Mutating a minibinder against a DUF5776 protein

The surface this binder covers is a broad stretch of strands and loops, where aromatic and aliphatic side chains lie among lysines and arginines. It belongs to a DUF5776 domain-containing protein from Lentilactobacillus. The acidic, 74-residue minibinder pairs three strands with the target's backbone and rests three helices against it.

The target sequence: MLTLEPVDRTIHYAKKDRIDRPMFMVTGYARSKAGHLRYHVKDINHFSKTEGKQGYITTKWNYVRPAYYQGKHSTITVIGVNGVDAYKHKNLTGKIRNYKQGTVLKVKNIVHHNLTNRYVLSNGQYITDNRKLVNMGRHKQPLLVKAKTSVNRYNKVNLTGRNRNFKRNQVFKVEDYEYSNSQNVTKRGTLRYKVAGGYITGNDKYIEVIKWI

The starting binder: DDDDDDEEELESEFEDDEFEELPINEETIEEILDSDDDSDDEEEKKAFLEALLKNGFVLSAPQPGKTLPIKIVQ

Here is the predicted structure of the unmutated complex.
């Protein structure tokens, strides 16, 4: 039972292994006294000490995300370091194969399964749409990309260690691609292009593919 | 100690401990969508928020390397 009263403490959910991370059902919405939007949530982790805890959390995507994709995305990329298994059945039985990290897959449909979803691949196989294992979008290995805006190059794949700024229309030869934060289910696992001298974003808001391999 | 920057920003945002409940409607959805300028998630955010209107949904948190503050209601 929830009561709405001033709360004099903040409790922090700590880091856990990815499989054991708490999941929260959104049960309502609120605005704090300072005007910030909040989800009201209930911890639904049946095998945890925290089950049933209720409260308000940020709505910021940098801190919270759906555990599973909710939208159909026609193309996804495998980002899990051990790949993702594909199955005959939507309950994820009847393993057919493993798609390795970096594999681009076409999605025909999204189907609901309890509190989760599955992508149905164009070949009829079922995979999880868990954000820790797949990322929406881009896909093939490009050969050349062009900056649509000013873009930075970074020493590391998570776009840290900025080492140069490039102007709009700069063309980069793509040597390879990698994924940021592949272990982080609460961030977009986002495509990075490996280029001479470092890494640039693969986000098509800032980068346009002009030639494919 | 003016600014332990990125991490303290959320903690200061969580100083408030009084909350006014809001109805779920299109205005609330629009405000949530406008609060983050992340265009490659925009369709997914819309799909998620629309599903909340119909079916309820599950979030996963915290972000790796961070904690998730929660203001407990008793």
């Amino acid at each position: 039972m929830l009561t709405l009263e001033p709360v004099d403490r903040t409790i922090h959910y700590a880091k856990k292994d990815r499989i054991d991370r708490p999941m929260f059902m959104v049960t309502g919405y609120a605005r704090s006294k300072a005007g910030h939007l909040r989800y009201h949530v209930k911890d639904i982790n049946h095998f945890s000490k925290t089950e049933g805890k209720q409260g308000y959390i940020t709505t910021k995507w940098n801190y919270v995300r759906p555990a599973y994709y909710q939208g159909k995305h026609s193309t996804i990329t495998v980002i899990g370091v051990n790949g993702v298994d594909a199955y005959k059945h939507k309950n994820l039985t009847g393993k057919i194969r493993n798609y390795k990290q970096g594999t681009v897959l076409k999605v025909k449909n999204i189907v609901h399964h309890n509190l989760t979803n599955r992508y149905v691949l164009s070949n009829g196989q079922y995979i999880t749409d868990n954000r820790k294992l797949v990322n929406m979008g881009r896909h093939k290995q490009p050969l050349l990309v062009k900056a649509k805006t000013s873009v930075n190059r970074y020493n590391k794949v998570n776009l840290t260690g900025r080492n140069r700024n490039f102007k709009r229309n700069q063309v980069f030869k793509v040597e390879d691609y990698e994924y940021s934060n592949s272990q982080n289910v609460t961030k977009r696992g986002t495509l990075r292009y490996k280029v001479a001298g470092g890494y640039i974003t693969g986000n098509d808001k800032y980068i346009e593919v002009i030639k494919w391999i | 100690d003016d600014d332990d920057d990125d991490e303290e920003e959320l903690e200061s945002e969580f100083e408030d401990d009084e909350f006014e409940e809001l109805p779920i409607n299109e205005e609330t959805i629009e405000e949530i969508l406008d609060s983050d300028d992340d265009s490659d998630d925009e369709e997914e955010k819309k799909a998620f928020l629309e599903a909340l209107l119909k079916n309820g949904f599950v979030l996963s948190a915290p972000q790796p390397g961070k904690t998730l503050p929660i203001k407990i209601v008793q």

Every structure and binding outcome here is a computer prediction, not a measurement. Each candidate is made from the best design so far and compared with it, and only improvements are carried forward.

Would the Phe19Asp, Leu22Val and Lys45Phe candidate bind less well than the starting design? Yes, far less well, the prediction says. Originally, Phe19 in the binder's first strand lies against target Ser32, Arg38 and Tyr56, binder Leu22 covers target Tyr29 through Arg31, and Lys45 in the third helix meets target Trp61. Losing nonpolar bulk from the strand may hurt, but the candidate cannot be placed reliably, so its contacts are unknown.

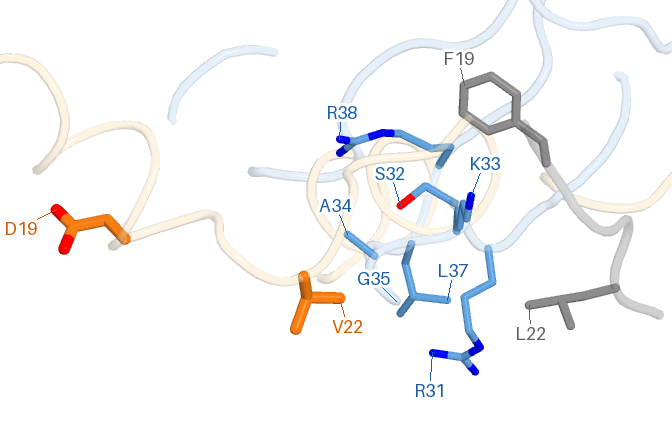
Phe19Asp and Leu22Val overlaid on the earlier pose near target Arg31, Ser32 and Arg38, with old side chains gray, new ones orange and target residues blue. These views use one predicted model apiece and draw its polar contacts as dashes; the text goes by what most predictions agree on, which may be fewer bonds.

What do Glu44Arg and Lys45Asp do to the strength of the complex? They are predicted to weaken it. Glu44, in the binder's third helix, hydrogen-bonds to target His73 and the backbone of Gln70 and Gly71, and pairs with target Arg131. Arginine would suit that role poorly, though two charges flip together and the new pose is uncertain.

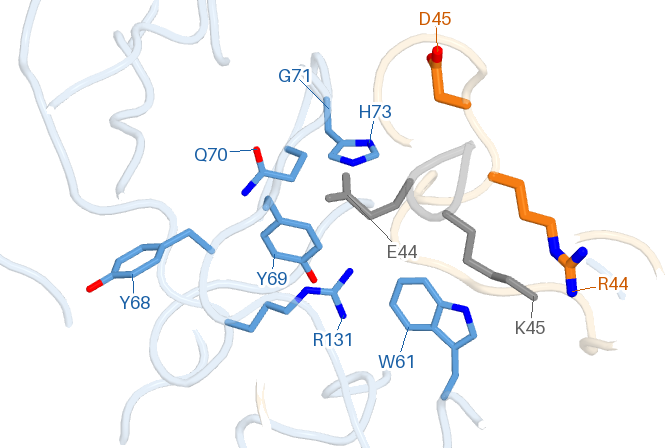
Glu44Arg and Lys45Asp overlaid on the earlier pose near target Trp61, His73 and Arg131.

For binding, is Phe19Tyr an upgrade or a downgrade? A large predicted upgrade, and it becomes the best design so far. The ring keeps target Ser32, Arg38 and Tyr56 and also reaches Ala30. Its hydroxyl may suit these partly polar surroundings, but it shows no new hydrogen bond, and the contacts hardly explain so large a gain.

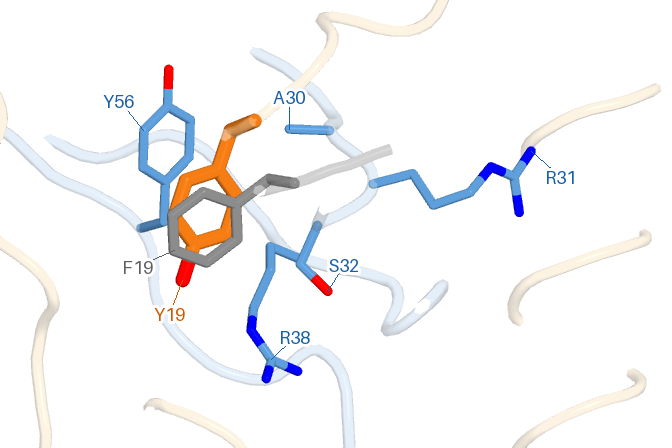
Phe19Tyr among target Ala30, Ser32, Arg38 and Tyr56.

Would adding Ser60Val and Pro64Asp make binding worse? No, predicted binding improves, and both are kept. In the binder's second strand, Val60 retains serine's backbone bond to target Phe24 and now nestles against Phe24, Val26, Val64 and Arg65. In the following loop, Asp64 adds a salt bridge to target Arg21, despite the like charge of target Asp17 nearby. Either mutation could supply the gain.

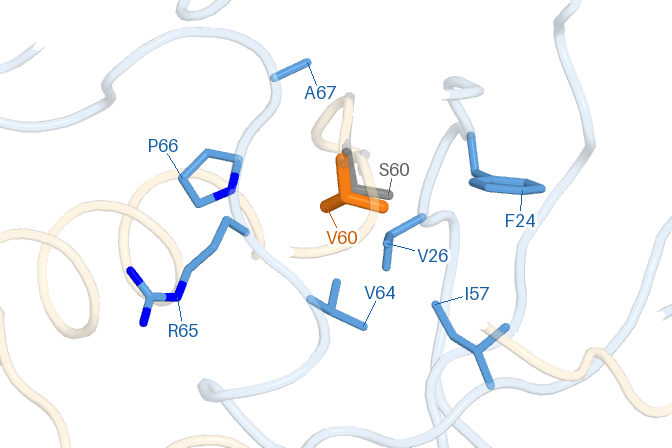
Ser60Val beside target Phe24, Val26, Val64 and Arg65.

How do Asp2Phe and Asp4Glu affect the complex's strength? The prediction shows nothing notable. Both aspartates, in the binder's N-terminal tail, only graze the target. Phe2 now leans on target Tyr206 and Glu4 makes a backbone hydrogen bond to target Arg188, without evident benefit.

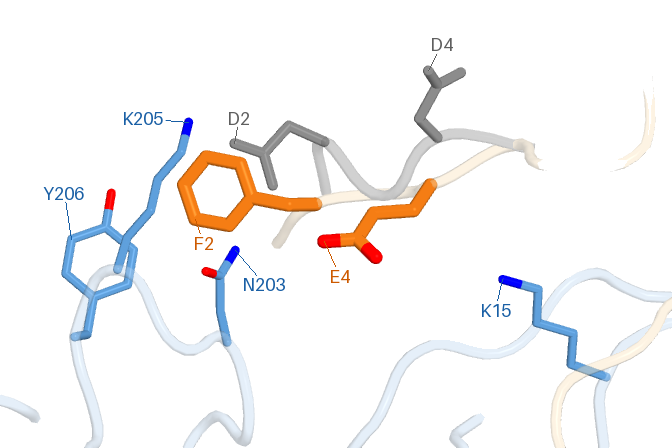
Asp2Phe and Asp4Glu near target Asn203, Lys205 and Tyr206.

Is Tyr19Phe with Ile24Phe an upgrade or a downgrade? Neither; computed binding moves sideways. Binder Phe19 gives up target Ala30 but picks up Val7, while loop residue Phe24 keeps target Tyr29 and loses Gly28. Tyrosine's earlier advantage may depend on the surrounding design, or the second mutation may mask its loss.

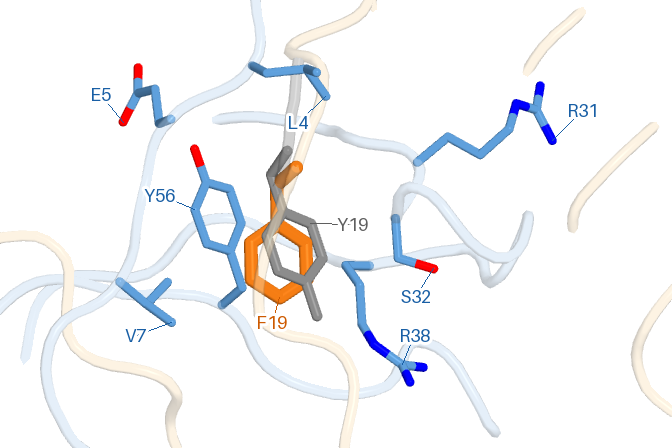
Tyr19Phe among target Val7, Ser32, Arg38 and Tyr56.

Would the Ile24Val, Glu44Tyr and Phe48Lys candidate bind less well? Yes, predicted binding falls sharply. Binder Val24 loses target Gly28, and Tyr44 lacks glutamate's hydrogen bonds. In the third helix, Phe48 sits against target Tyr39, Trp61 and Pro66, a nonpolar patch that lysine scarcely reaches. Any of these losses could contribute.

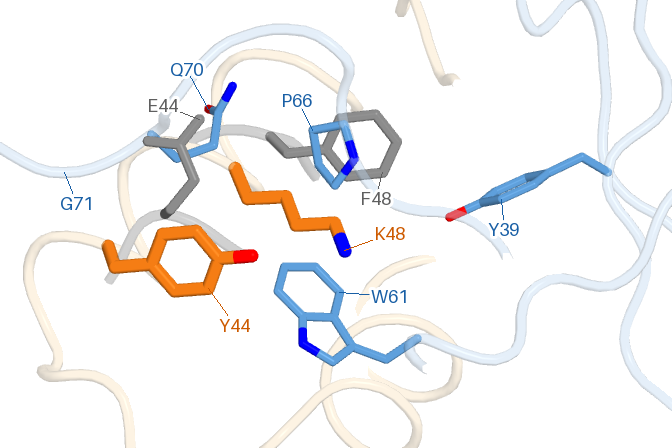
Glu44Tyr and Phe48Lys near target Tyr39, Trp61 and Gln70, with the old binder overlaid on the new pose.

What does Asp3Leu do to binding strength? Nothing notable, as modelled. This tail position only brushes target Asn203 with either side chain, so leucine probably finds little surface to bury.

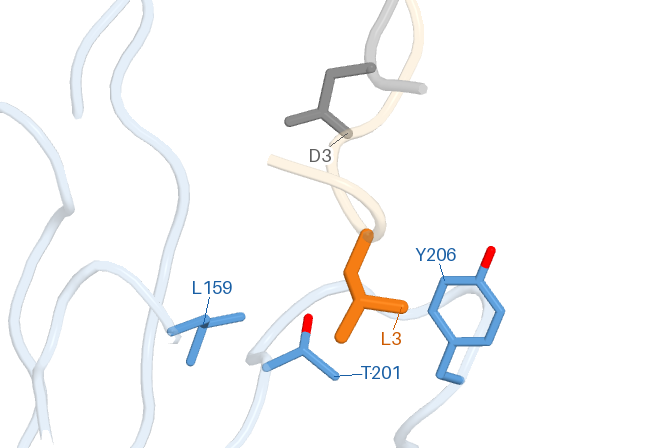
Asp3Leu with target Leu159, Thr201 and Tyr206, the old binder overlaid on the new pose.

Do Phe14Met, Ile24Phe and Asp64Gly amount to an upgrade or a downgrade? A predicted downgrade. Phe14, in the binder's first helix, touches target Arg38, Tyr56 and Ile57, whereas methionine keeps only Arg38. Binder Phe24 again loses target Gly28, and Gly64 forfeits the salt bridge to target Arg21. The missing ring and missing charge are both plausible causes.

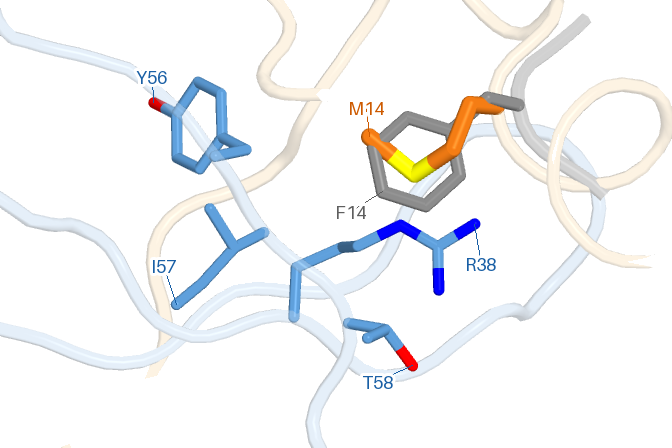
Phe14Met beside target Arg38, Tyr56 and Ile57.

Would Tyr19Ser with Gln74His bind less well than the best design so far? Yes, it is expected to. Of the tyrosine's packing partners, little serine keeps only target Tyr56. The binder's terminal residue 74 hardly engages in either form, making the lost ring the likelier explanation.

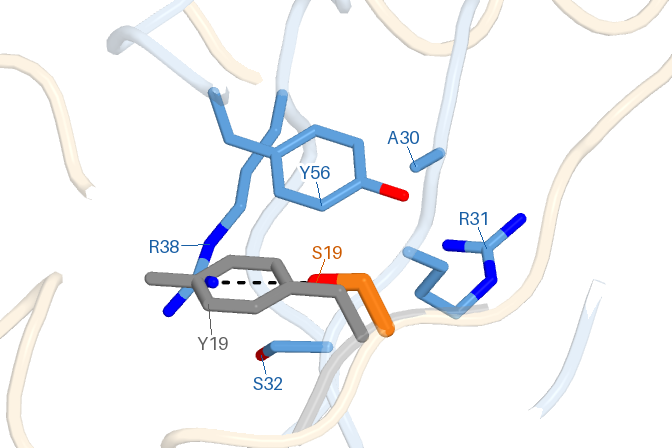
Tyr19Ser among target Ala30, Ser32, Arg38 and Tyr56.

What does Asp40Tyr do to the complex? It weakens predicted binding. This binder loop aspartate forms a salt bridge with target Arg65. Tyrosine offers a hydrogen bond instead, apparently a poor substitute for an opposite charge.

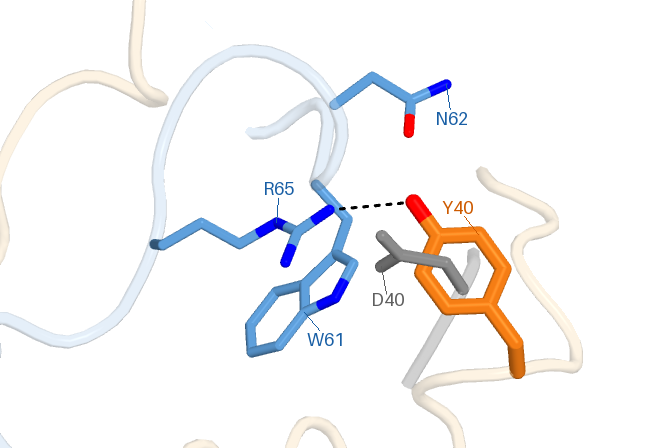
Asp40Tyr near target Trp61, Asn62 and Arg65.

Is the Asp6Glu, Glu31Asp and Phe48Trp candidate a step up or down? A long step down in computed binding. Binder residue 6 has little contact either way. In the second helix, the shorter Asp31 keeps the salt bridge to target Arg31 but loses Leu37. Binder Trp48 retains phenylalanine's partners and adds target Gln70. The larger ring may fit awkwardly, but the contacts give no clear explanation.

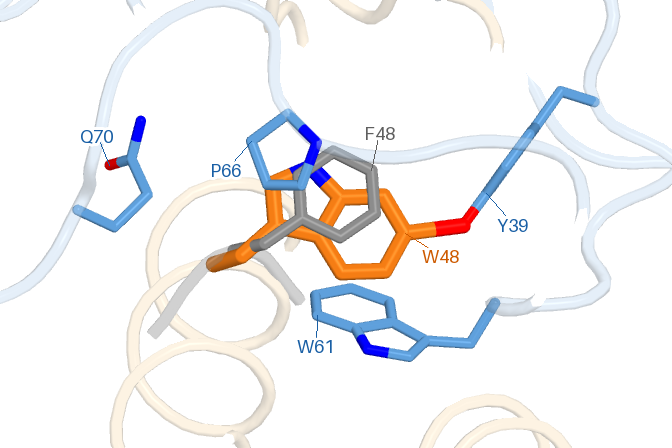
Phe48Trp against target Tyr39, Trp61, Pro66 and Gln70.

Would the Asp64Leu candidate bind less well? Yes, by a wide predicted margin. Aspartate lies against target Arg21 and pairs with its charge, while leucine makes only glancing contact. As a lone mutation, this suggests that the target's basic loop favors an acidic partner.

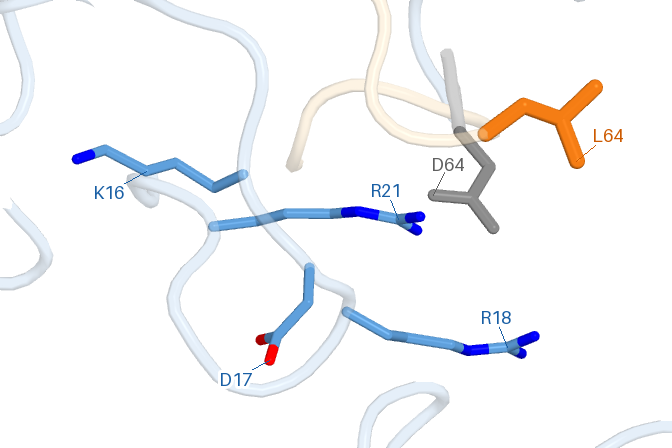
Asp64Leu near target Lys16, Asp17, Arg18 and Arg21.

What do Val58Met, Pro62Ala and Ile70Met do to the complex's strength? They are predicted to increase it, and all three carry forward. In the binder's second strand, Met58 keeps its backbone bond to target Val26, and Ala62 gains one to target Pro22, plausibly because alanine has the amide hydrogen that proline lacks. In the third strand, Met70 keeps target Tyr13, Phe24, Gly55 and Ile57 and extends to Lys53 and Gln54. The credit cannot be divided.

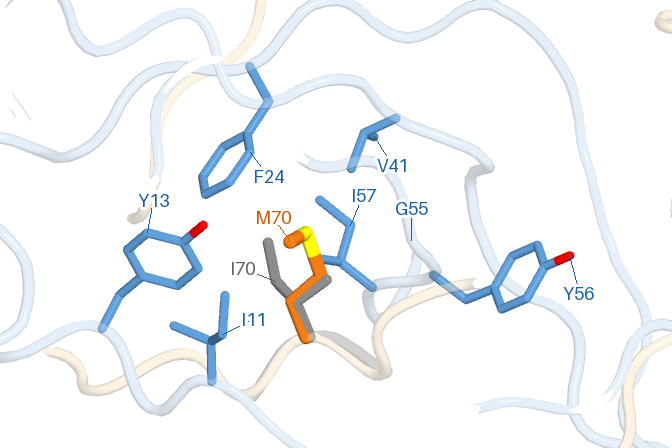
Ile70Met among target Tyr13, Phe24, Gly55 and Ile57.

Is Ser35Asp with Ile72Leu an upgrade or a downgrade? A steep predicted downgrade. In the binder's second helix, Ser35 has no stable partner, and aspartate only skims target Lys60. In the third strand, Leu72 keeps target Arg9 and Ile11 and adds Lys53. These small changes do not explain the drop.

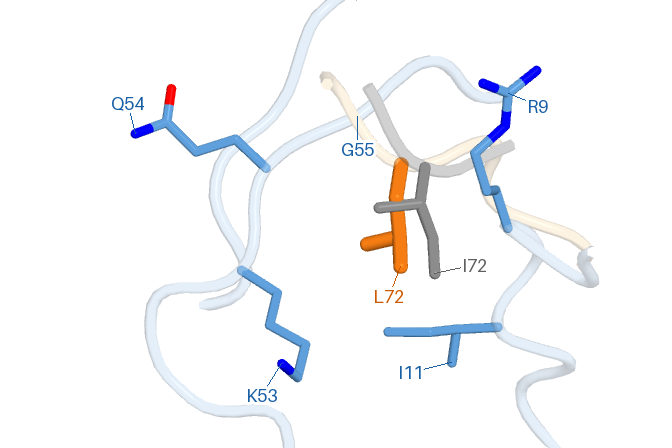
Ile72Leu beside target Arg9, Ile11 and Lys53.

Would Ile72Leu paired with Asp6Glu bind less well? No, about as well in the prediction, so neither is kept. Binder Leu72 again adds target Lys53, and Glu6 in the tail just grazes target Arg188. This points toward Ser35Asp in the previous candidate's decline, although it is not tested alone.

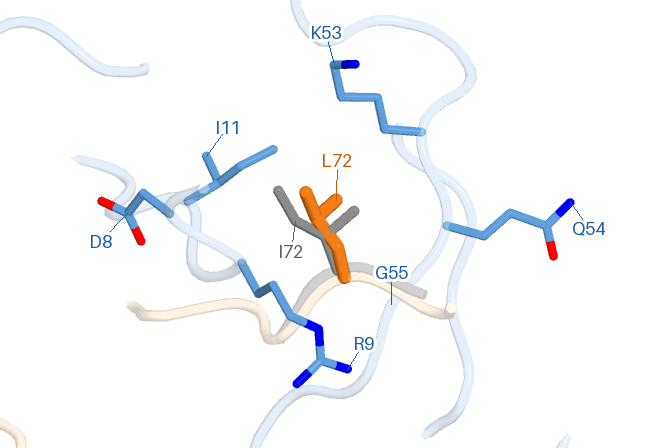
Ile72Leu with target Asp8, Arg9, Ile11 and Lys53.

How do Lys45Leu, Ala61Gln and Thr67Lys change the complex? They weaken its modelled binding. Binder Leu45 still meets target Trp61 but loses lysine's hydrogen bond to the target's Thr59 backbone. In the second strand, Gln61 adds a hydrogen bond to target Arg21 and reaches Met23, Ala67 and Arg131. Loop residue Lys67 stays beside target Lys15, now with a like charge. The lost bond, crowding or repulsion might outweigh the added contacts.

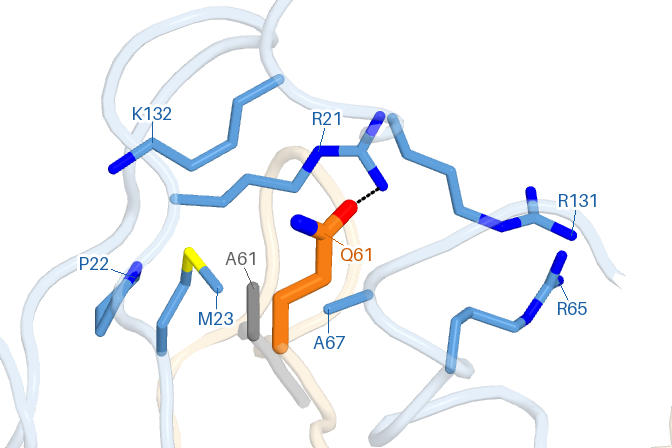
Ala61Gln among target Arg21, Met23, Ala67 and Arg131.

The best design overall carries Phe19Tyr, Val58Met, Ser60Val, Pro62Ala, Pro64Asp and Ile70Met. Its interface is modelled with confidence, and it is predicted to bind far better than the start.

Its sequence: DDDDDDEEELESEFEDDEYEELPINEETIEEILDSDDDSDDEEEKKAFLEALLKNGFMLVAAQDGKTLPMKIVQ

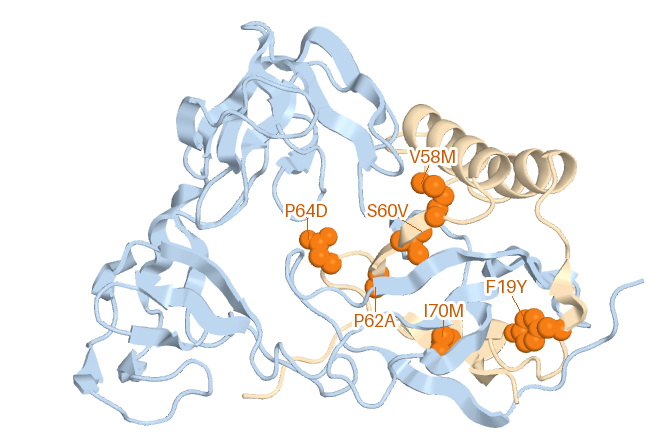
The final complex, with the target pale blue, the binder pale orange and side chains that differ from the start as orange spheres.

Against this target, the predictions favor backbone-paired strands with well-fitted side chains. The clearest preferences are an aromatic ring at binder position 19, with tyrosine the safest choice, and an acid at 64, facing target Arg18 and Arg21. Aspartate also does better than tyrosine at binder position 40. Evidence from combined mutations is less certain, but supports binder Val60 and Met70 against the nonpolar surface around target Phe24, alanine at 62, and keeping binder Phe14, Leu22, Glu31, Glu44, Lys45 and Phe48.

The predictions discourage small polar residues at binder position 19, removing the acids that face target arginines, and probably aspartate at 35. Mutating the N-terminal tail offers little, and extra contacts alone do not promise stronger predicted binding.